Q: The target is the bacterial small ribosomal subunit protein bS20: MANHKSAMKRIKQTAKRTERNKHERSTLRTFIKRVREAVATKDQEAAKAALAVAIPVIDGAATKGIIHSSNASRNVSRLTKLVNTLG

The starting nanobody, numbered sequentially, is: EVQLVESGGGLVQPGGSLRLSCAASGFTIRGSGIIGWVRRAPGKGEELVARLYINLDDTSYADSVKGRFTISADISKNTAYLQMNSLRVEDTAVYYCAKGVYDPSRGRPLPDYWGQGTLVTVSS

The predicted pose of the binder on its target:
């Protein structure tokens, strides 16, 4: 029956999606880390710049289904508060 | 391929106004996170005039232009603008649109793509 071929196709598609999701999550973590690092240097302009480039990455991750939209909003809010501690 | 094309420069009298435009291609202004304007006057170095932090609803201006210049962007047209009011002779320069990138090894944001520039001359 066709169920075996459908299962094999689904296994391959799942593996490809898992690897893409791993890469996307690693990218997301990198940009979030850069915001925190910039805040640690106490440089307000650097922190704002890091946040500004991180937001499209976080929102894009939500659009791609890597994280839920509520998780994206929470990340943006928390990082924005962190950056605001400098000014 | 990233390109930035400036326009809107010209000759204007002191006290006058100009609006510069920067058409972006090869990237989206929304996805870049930062866009800015840099100027170079004769005998002076480069000066970061204005920076727009996309999605932060925030800007940064050089002290020399605060209250007179306004940076903005139209995301749907992928175009940034610099509205220059109350122009002074000291504002005479070539104005460059710049795509900013945060690089933690440098400790501050620096532009990594520049346009060809548009000349603004303020003269009575």
């Amino acid at each position: 029956m066709a169920n075996h071929k459908s299962a094999m196709k689904r296994i391959k598609q799942t593996a490809k999606r898992t690897e893409r999701n791993k890469h996307e999550r690693s990218t997301l973590r990198t940009f979030i880390k850069r915001v925190r690092e910039a805040v640690a240097t106490k440089d307000q302009e650097a922190a704002k710049a890091a946040l500004a480039v991180a937001i499209p990455v976080i929102d894009g991750a939500a659009t791609k289904g890597i994280i839920h939209s509520s998780n994206a909003s929470r990340n943006v809010s928390r990082l924005t508060k962190l950056v605001n501690t400098l000014g | 391929e990233v390109q930035l094309v400036e326009s809107g420069g010209g000759l204007v009298q002191p006290g006058g106004s100009l609006r510069l435009s920067c058409a972006a291609s090869g990237f989206t202004i929304r996805g870049s996170g930062i866009i800015g304007w840099v100027r170079r006057a004769p005998g002076k170095g480069e000066e970061l005039v204005a920076r727009l932090y996309i999605n932060l609803d925030d800007t940064s201006y050089a002290d020399s232009v605060k209250g007179r210049f306004t940076i903005s962007a139209d995301i749907s047209k992928n175009t940034a603008y610099l509205q220059m009011n109350s122009l002074r002779v000291e504002d005479t320069a070539v104005y460059y649109c710049a795509k900013g990138v945060y690089d933690p090894s440098r400790g501050r944001p620096l532009p990594d793509y520049w346009g060809q520039g548009t000349l603004v001359t303020v003269s009575s």

A: All structures and changes in binding described here are predictions, not measurements.

Q: Binder G33, in CDR1, only grazes target A52. What does G33I do?

A: Predicted affinity falls, and the variant cannot be placed confidently on the target. There may be too little room here for a branched side chain.

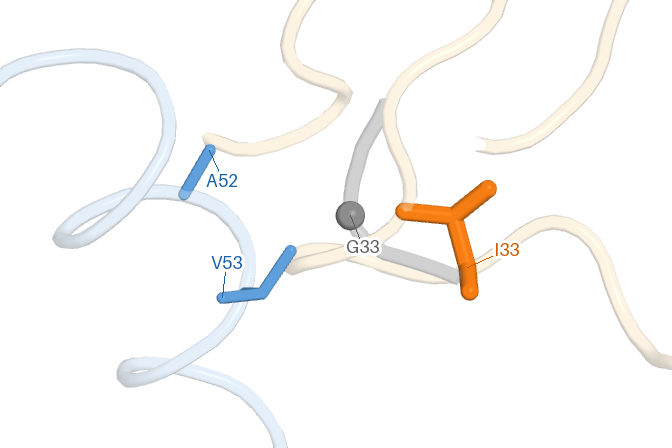
G33I beside target A52 and V53, with the old residue gray, the new one orange and the target's residues blue. Only one of the repeated predictions is pictured each time, with dashes for its possible hydrogen bonds; the discussion ignores those that don't recur across predictions.

Q: In CDR2, Y53 hydrogen-bonds to target E45 and lies against K48, A49 and A52 on the same helix. What about Y53G?

A: It lowers predicted affinity, leaving no reliable binding mode. Glycine removes the whole ring, which probably supplies important packing along that helix.

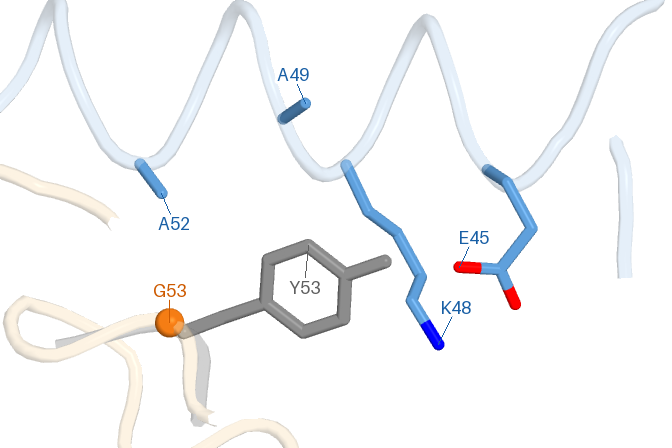
Y53G, with target E45, K48, A49 and A52.

Q: Binder G31 brushes target P56, I34 rests on target A49 and V53, and Y102 in CDR3 covers target A46, A49 and A50. How do G31N, I34R and Y102W fare together?

A: Predicted affinity falls, and the complex is uncertain. A charged arginine seems ill suited to the nonpolar patch under I34, but its effect cannot be separated from the others.

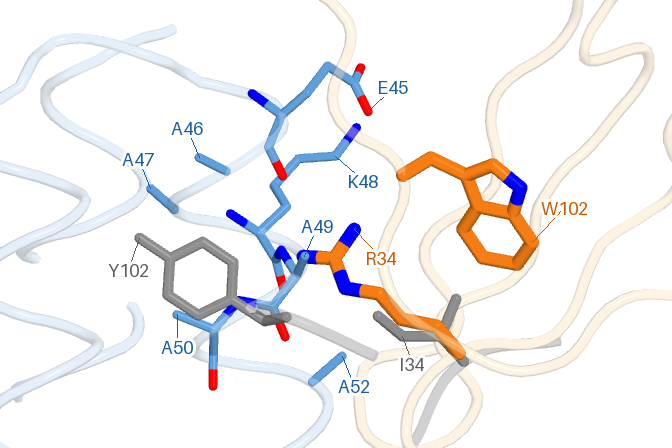
Y102W and I34R, overlaid near target E45, A46, A49, A50 and A52.

Q: Suppose Y53F, at the ring that bonds to target E45, comes with T59N and P104R, where the old residues skim target K48 and R34 respectively?

A: Predicted affinity rises, and this variant becomes the template, the design that further substitutions build on. F53 loses the hydrogen bond but stays against target K48, A49 and A52. N59 has no steady contact, and R104 only skims target R34. The ring may matter more than its hydroxyl, though this variant alone cannot assign credit.

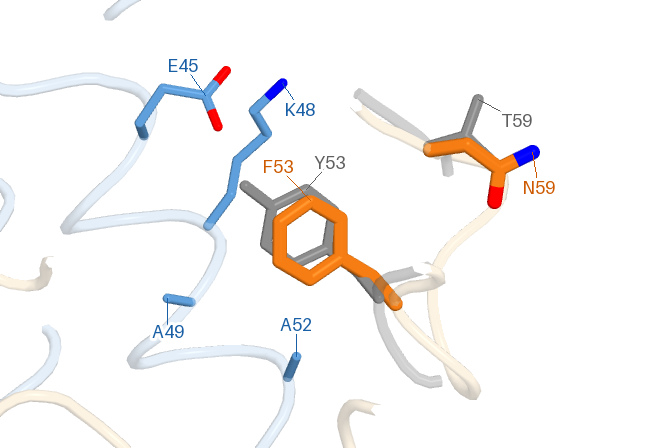
Y53F and T59N, with target E45, K48, A49 and A52.

Q: L56 in CDR2 nestles against target K48, L51 and A52, while binder S32 and G100 just reach target V53. What happens with S32N, L56D and G100R?

A: Predicted affinity falls sharply, with no dependable placement. Burying aspartate's charge where leucine meets a largely nonpolar surface is a plausible cause, although the other substitutions may contribute.

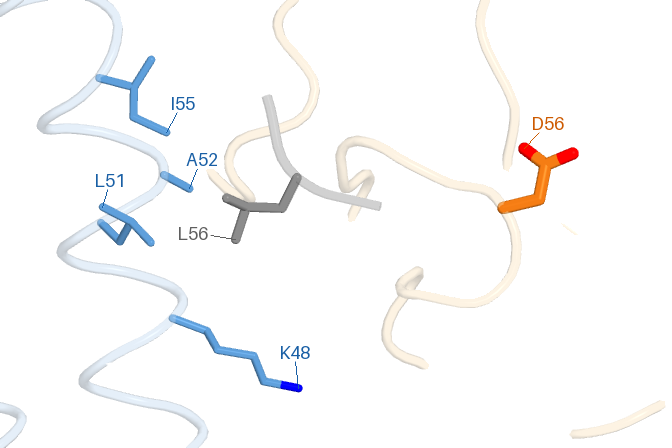
L56D, overlaid near target K48, L51, A52 and I55.

Q: And G100L alone, at that CDR3 glycine bordering target V53?

A: This raises predicted affinity and joins the template. L100 itself makes no lasting target contact. Elsewhere, binder R30 gains a salt bridge to target D59, F53 meets target E45, and N55 hydrogen-bonds to the backbone of target A52, while I34 and Y102 lose some packing. The benefit may be indirect, through the shape of the loop.

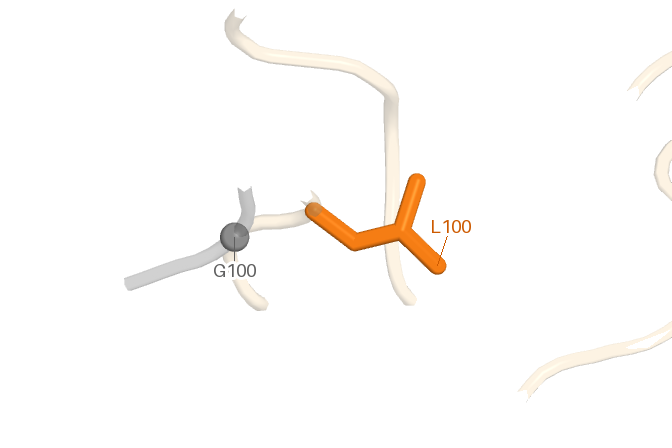
G100L, with no target residue near enough to draw.

Q: Binder F53 now lies across target E45, K48, A49 and A52. What does F53W give?

A: A large fall in predicted affinity, and no trustworthy model of the complex. Since glycine also does poorly, the site seems to suit a ring, but not one as bulky as tryptophan's.

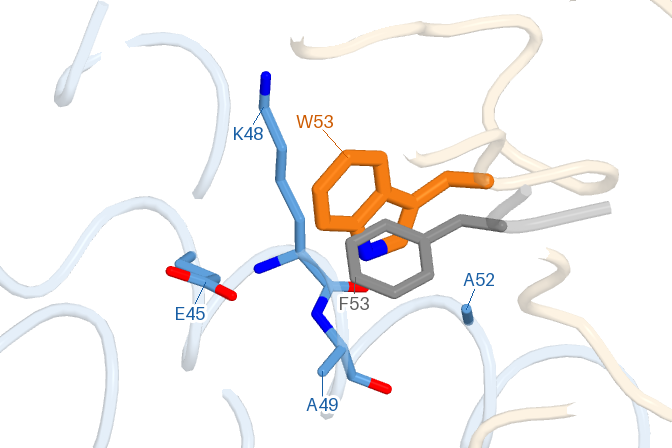
F53W, with target E45, K48, A49 and A52.

Q: Binder D58 forms a salt bridge with target K48, I34 covers target A49 and V53, and G31 borders target P56. How about G31L, I34W and D58I?

A: Predicted affinity drops steeply, and the binder's position is unresolved. Isoleucine cannot keep the salt bridge, and tryptophan may crowd the helix, but neither effect is isolated.

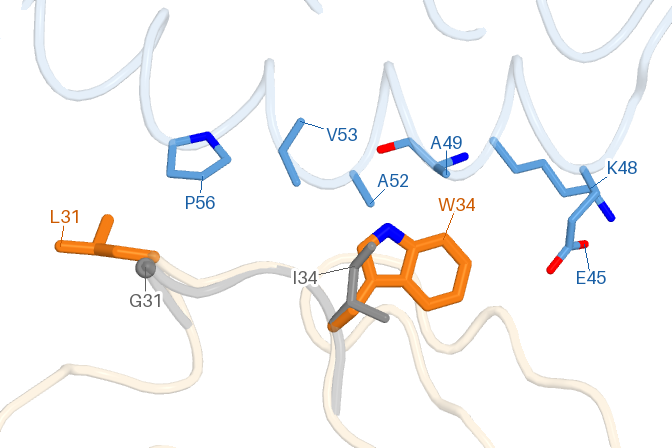
I34W and G31L, overlaid near target A49, A52, V53 and P56.

Q: Binder R51 and D58 pair with target E45 and K48, and Y102 sits against target E45, A46 and A49. What follows from R51Y, D58Y and Y102W?

A: Predicted affinity falls far below the template's, with no convincing arrangement of the chains. Neutral tyrosines replace both of these CDR2 charges, so the lost salt bridges are a likely, though unproven, reason.

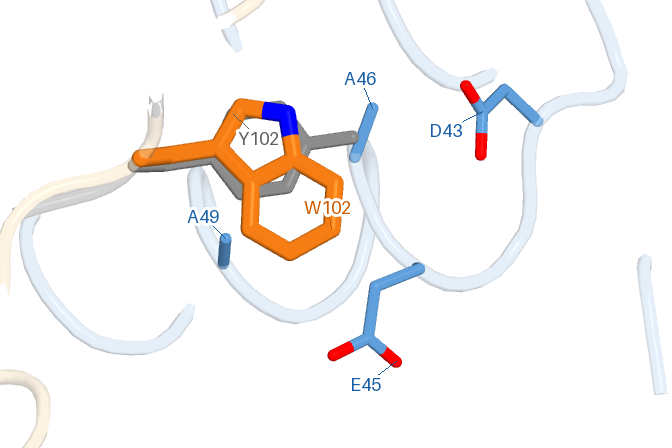
Y102W, overlaid near target D43, E45, A46 and A49.

Q: R104 in CDR3 now makes only glancing contact with target E37. What does the reversion R104P do?

A: Predicted affinity rises, so proline returns to the template. P104 rests against target R34, Y102 gains target A50 and V53, and I34 gains target A52, although the binder's R30 salt bridge and N55 hydrogen bond disappear. Proline's rigidity may hold CDR3 in a shape that packs better.

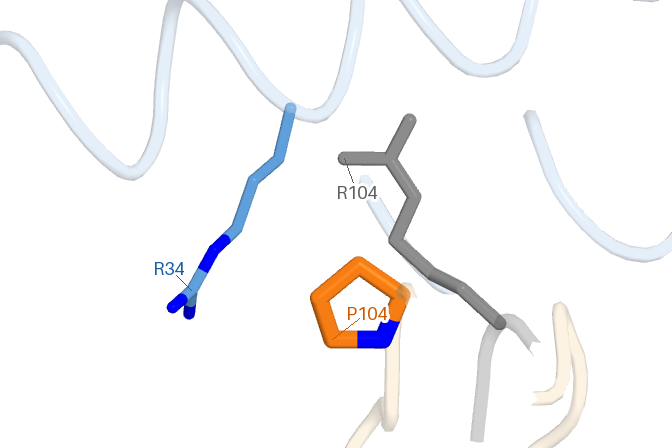
R104P, with target R34.

Q: What if R51H alone replaces the arginine paired with target E45?

A: The fall in predicted affinity is large. H51 hardly reaches target E45, and I34 loses its hold on target A49, A52 and V53. New contacts, including a hydrogen bond from Y102 to target D43, do not compensate. Histidine is shorter and mostly uncharged, which probably makes it a poor partner for the glutamate.

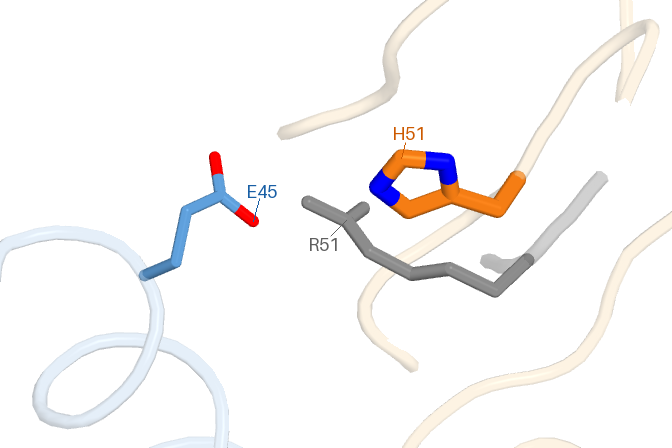
R51H, with target E45.

Q: F53Y puts the hydroxyl back on the ring spanning target E45, K48, A49 and A52. How does that compare?

A: Predicted affinity falls. The hydrogen bond to target E45 returns, but binder R51 sits near the like charge of target K48, I34 loses target A52, and Y102 loses target A50 and V53. Accommodating the hydroxyl appears to cost more than its bond repays.

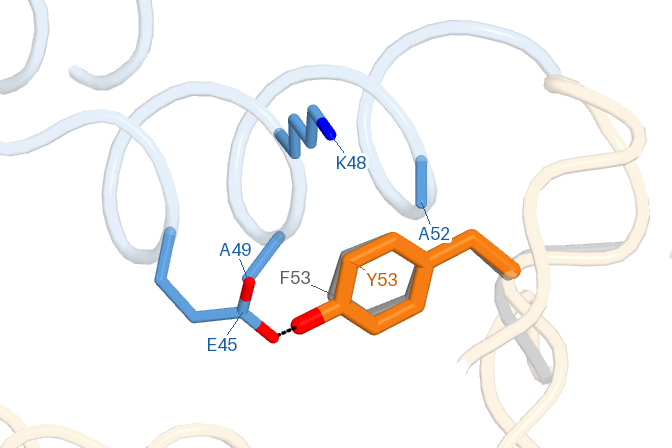
F53Y, with target E45, K48, A49 and A52.

Q: Binder Y102 covers target A46, A49, A50 and V53. What does Y102W do by itself?

A: Predicted affinity is essentially unchanged, and the template keeps tyrosine. W102 contacts the same target alanines but not V53, and binder I34 loses some packing. This tolerance suggests that the earlier variants containing Y102W suffer mainly from their other substitutions.

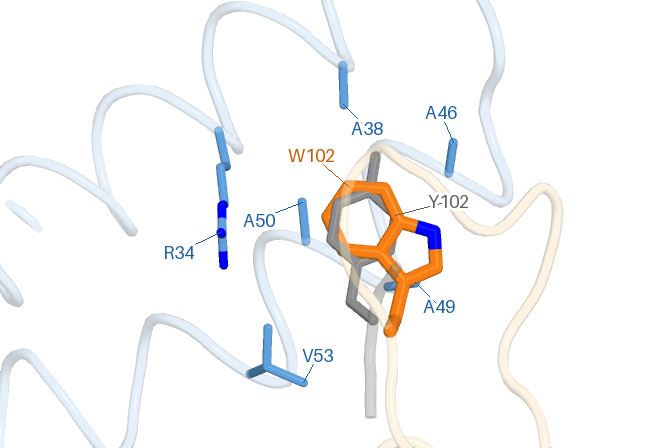
Y102W, with target R34, A38, A46, A49, A50 and V53.

Q: P109, also in CDR3, leans on target A49. What about P109I?

A: It brings a rise in predicted affinity and is carried forward. I109 only grazes target A49, so the contacts do not explain the gain.

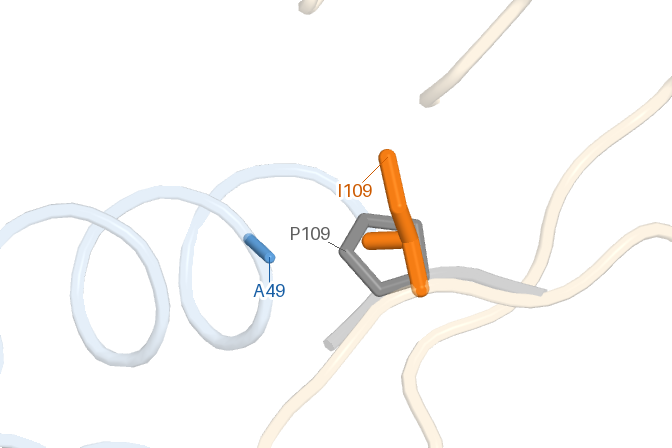
P109I, with target A49.

Q: On this template, F53 still meets target E45, K48, A49 and A52. What does F53Y do here?

A: Again predicted affinity falls. Y53 hydrogen-bonds to target E45 and I109 settles onto target A49, but Y102 loses target V53. Phenylalanine is thus preferred in both backgrounds, perhaps because the hydroxyl disturbs packing elsewhere.

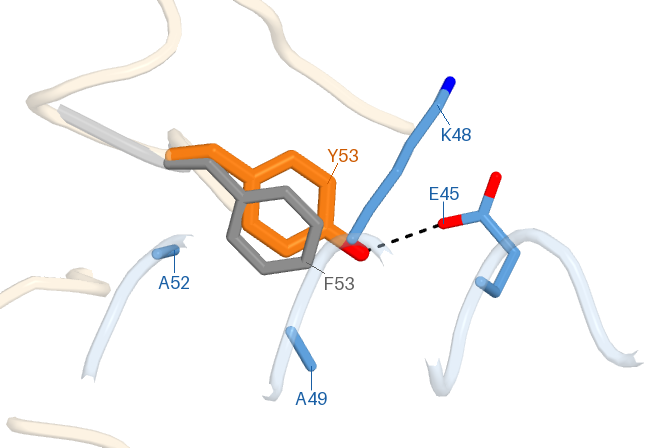
F53Y, beside target E45, K48, A49 and A52.

Q: Binder G33 now lightly touches target A52 and P56. How does G33I fare in this setting?

A: Predicted affinity falls sharply. I33 finds no stable contact, its neighbor I34 loses target A49 and V53, and F53 loses target E45, although N55 gains contact with target A52. As in the starting design, added bulk may keep CDR1 from seating properly.

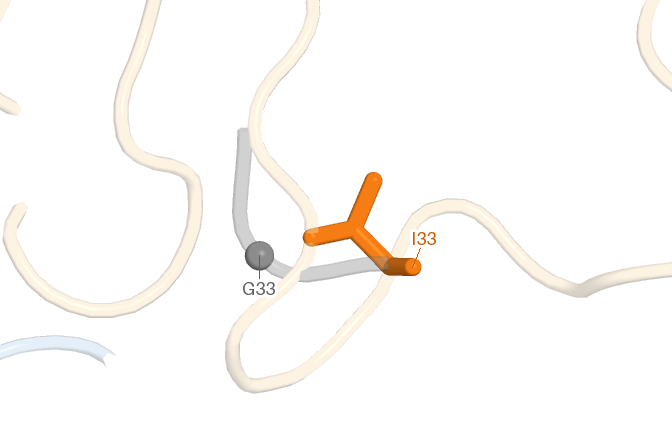
G33I, with no target residue close enough to show.

Q: Binder P104 rests against target R34. What is the effect of P104L?

A: A steep fall in predicted affinity. L104 lies against target E37 instead, and Y102 loses target V53. Both leucine and arginine do worse than proline, which points to backbone shape as the likely need here.

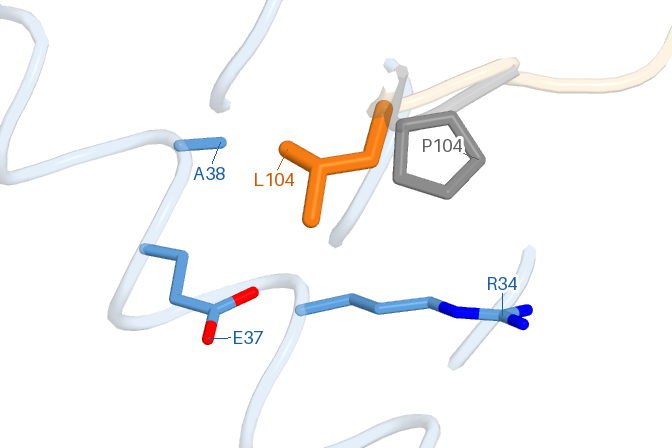
P104L, with target R34, E37 and A38.

Q: Which design comes out best overall?

A: The template carrying Y53F, T59N, G100L and P109I. Its predicted affinity is far above the starting design's, and its interface is modelled with confidence.

Its sequence is: EVQLVESGGGLVQPGGSLRLSCAASGFTIRGSGIIGWVRRAPGKGEELVARLFINLDDNSYADSVKGRFTISADISKNTAYLQMNSLRVEDTAVYYCAKLVYDPSRGRILPDYWGQGTLVTVSS

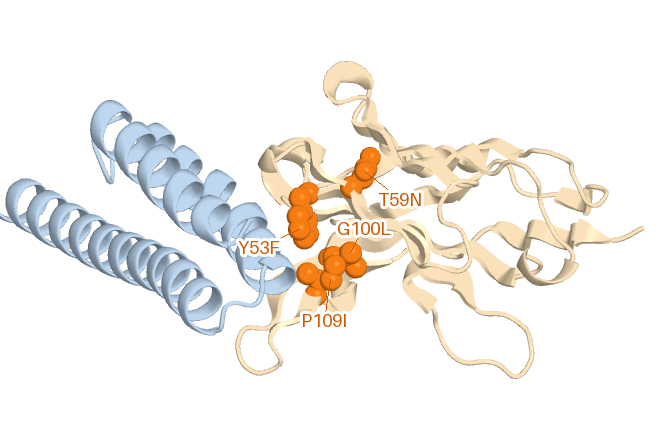
The final complex, with the target pale blue, the binder pale orange and the side chains that differ from the start as orange spheres.

Q: What does this target want from a binder?

A: The predictions favor close nonpolar packing along an alanine-rich helix. Binder I34 covers target A49 and V53, F53 lies over target E45, K48, A49 and A52, and L56 meets target K48, L51 and A52, with N55 against target I55. An aromatic residue at binder position 102, tyrosine or tryptophan, covers target A46, A49 and A50. Complementary charges flank this patch, with binder R51 pairing with target E45 and binder D58 with target K48, though only R51 is examined on its own.

They also favor glycine at binder position 33 and proline at 104, next to target R34. Binder L100 and I109 help with little direct contact, while the contribution of N59 is unknown.

The things to avoid in the binder are bulk at 33, histidine at 51, and glycine, tryptophan or tyrosine at 53. Combined substitutions also argue, less firmly, against charge at 34 or 56, a large ring at 34, and losing the acid at 58. On this surface, an extra hydrogen bond need not raise predicted affinity when packing is lost with it.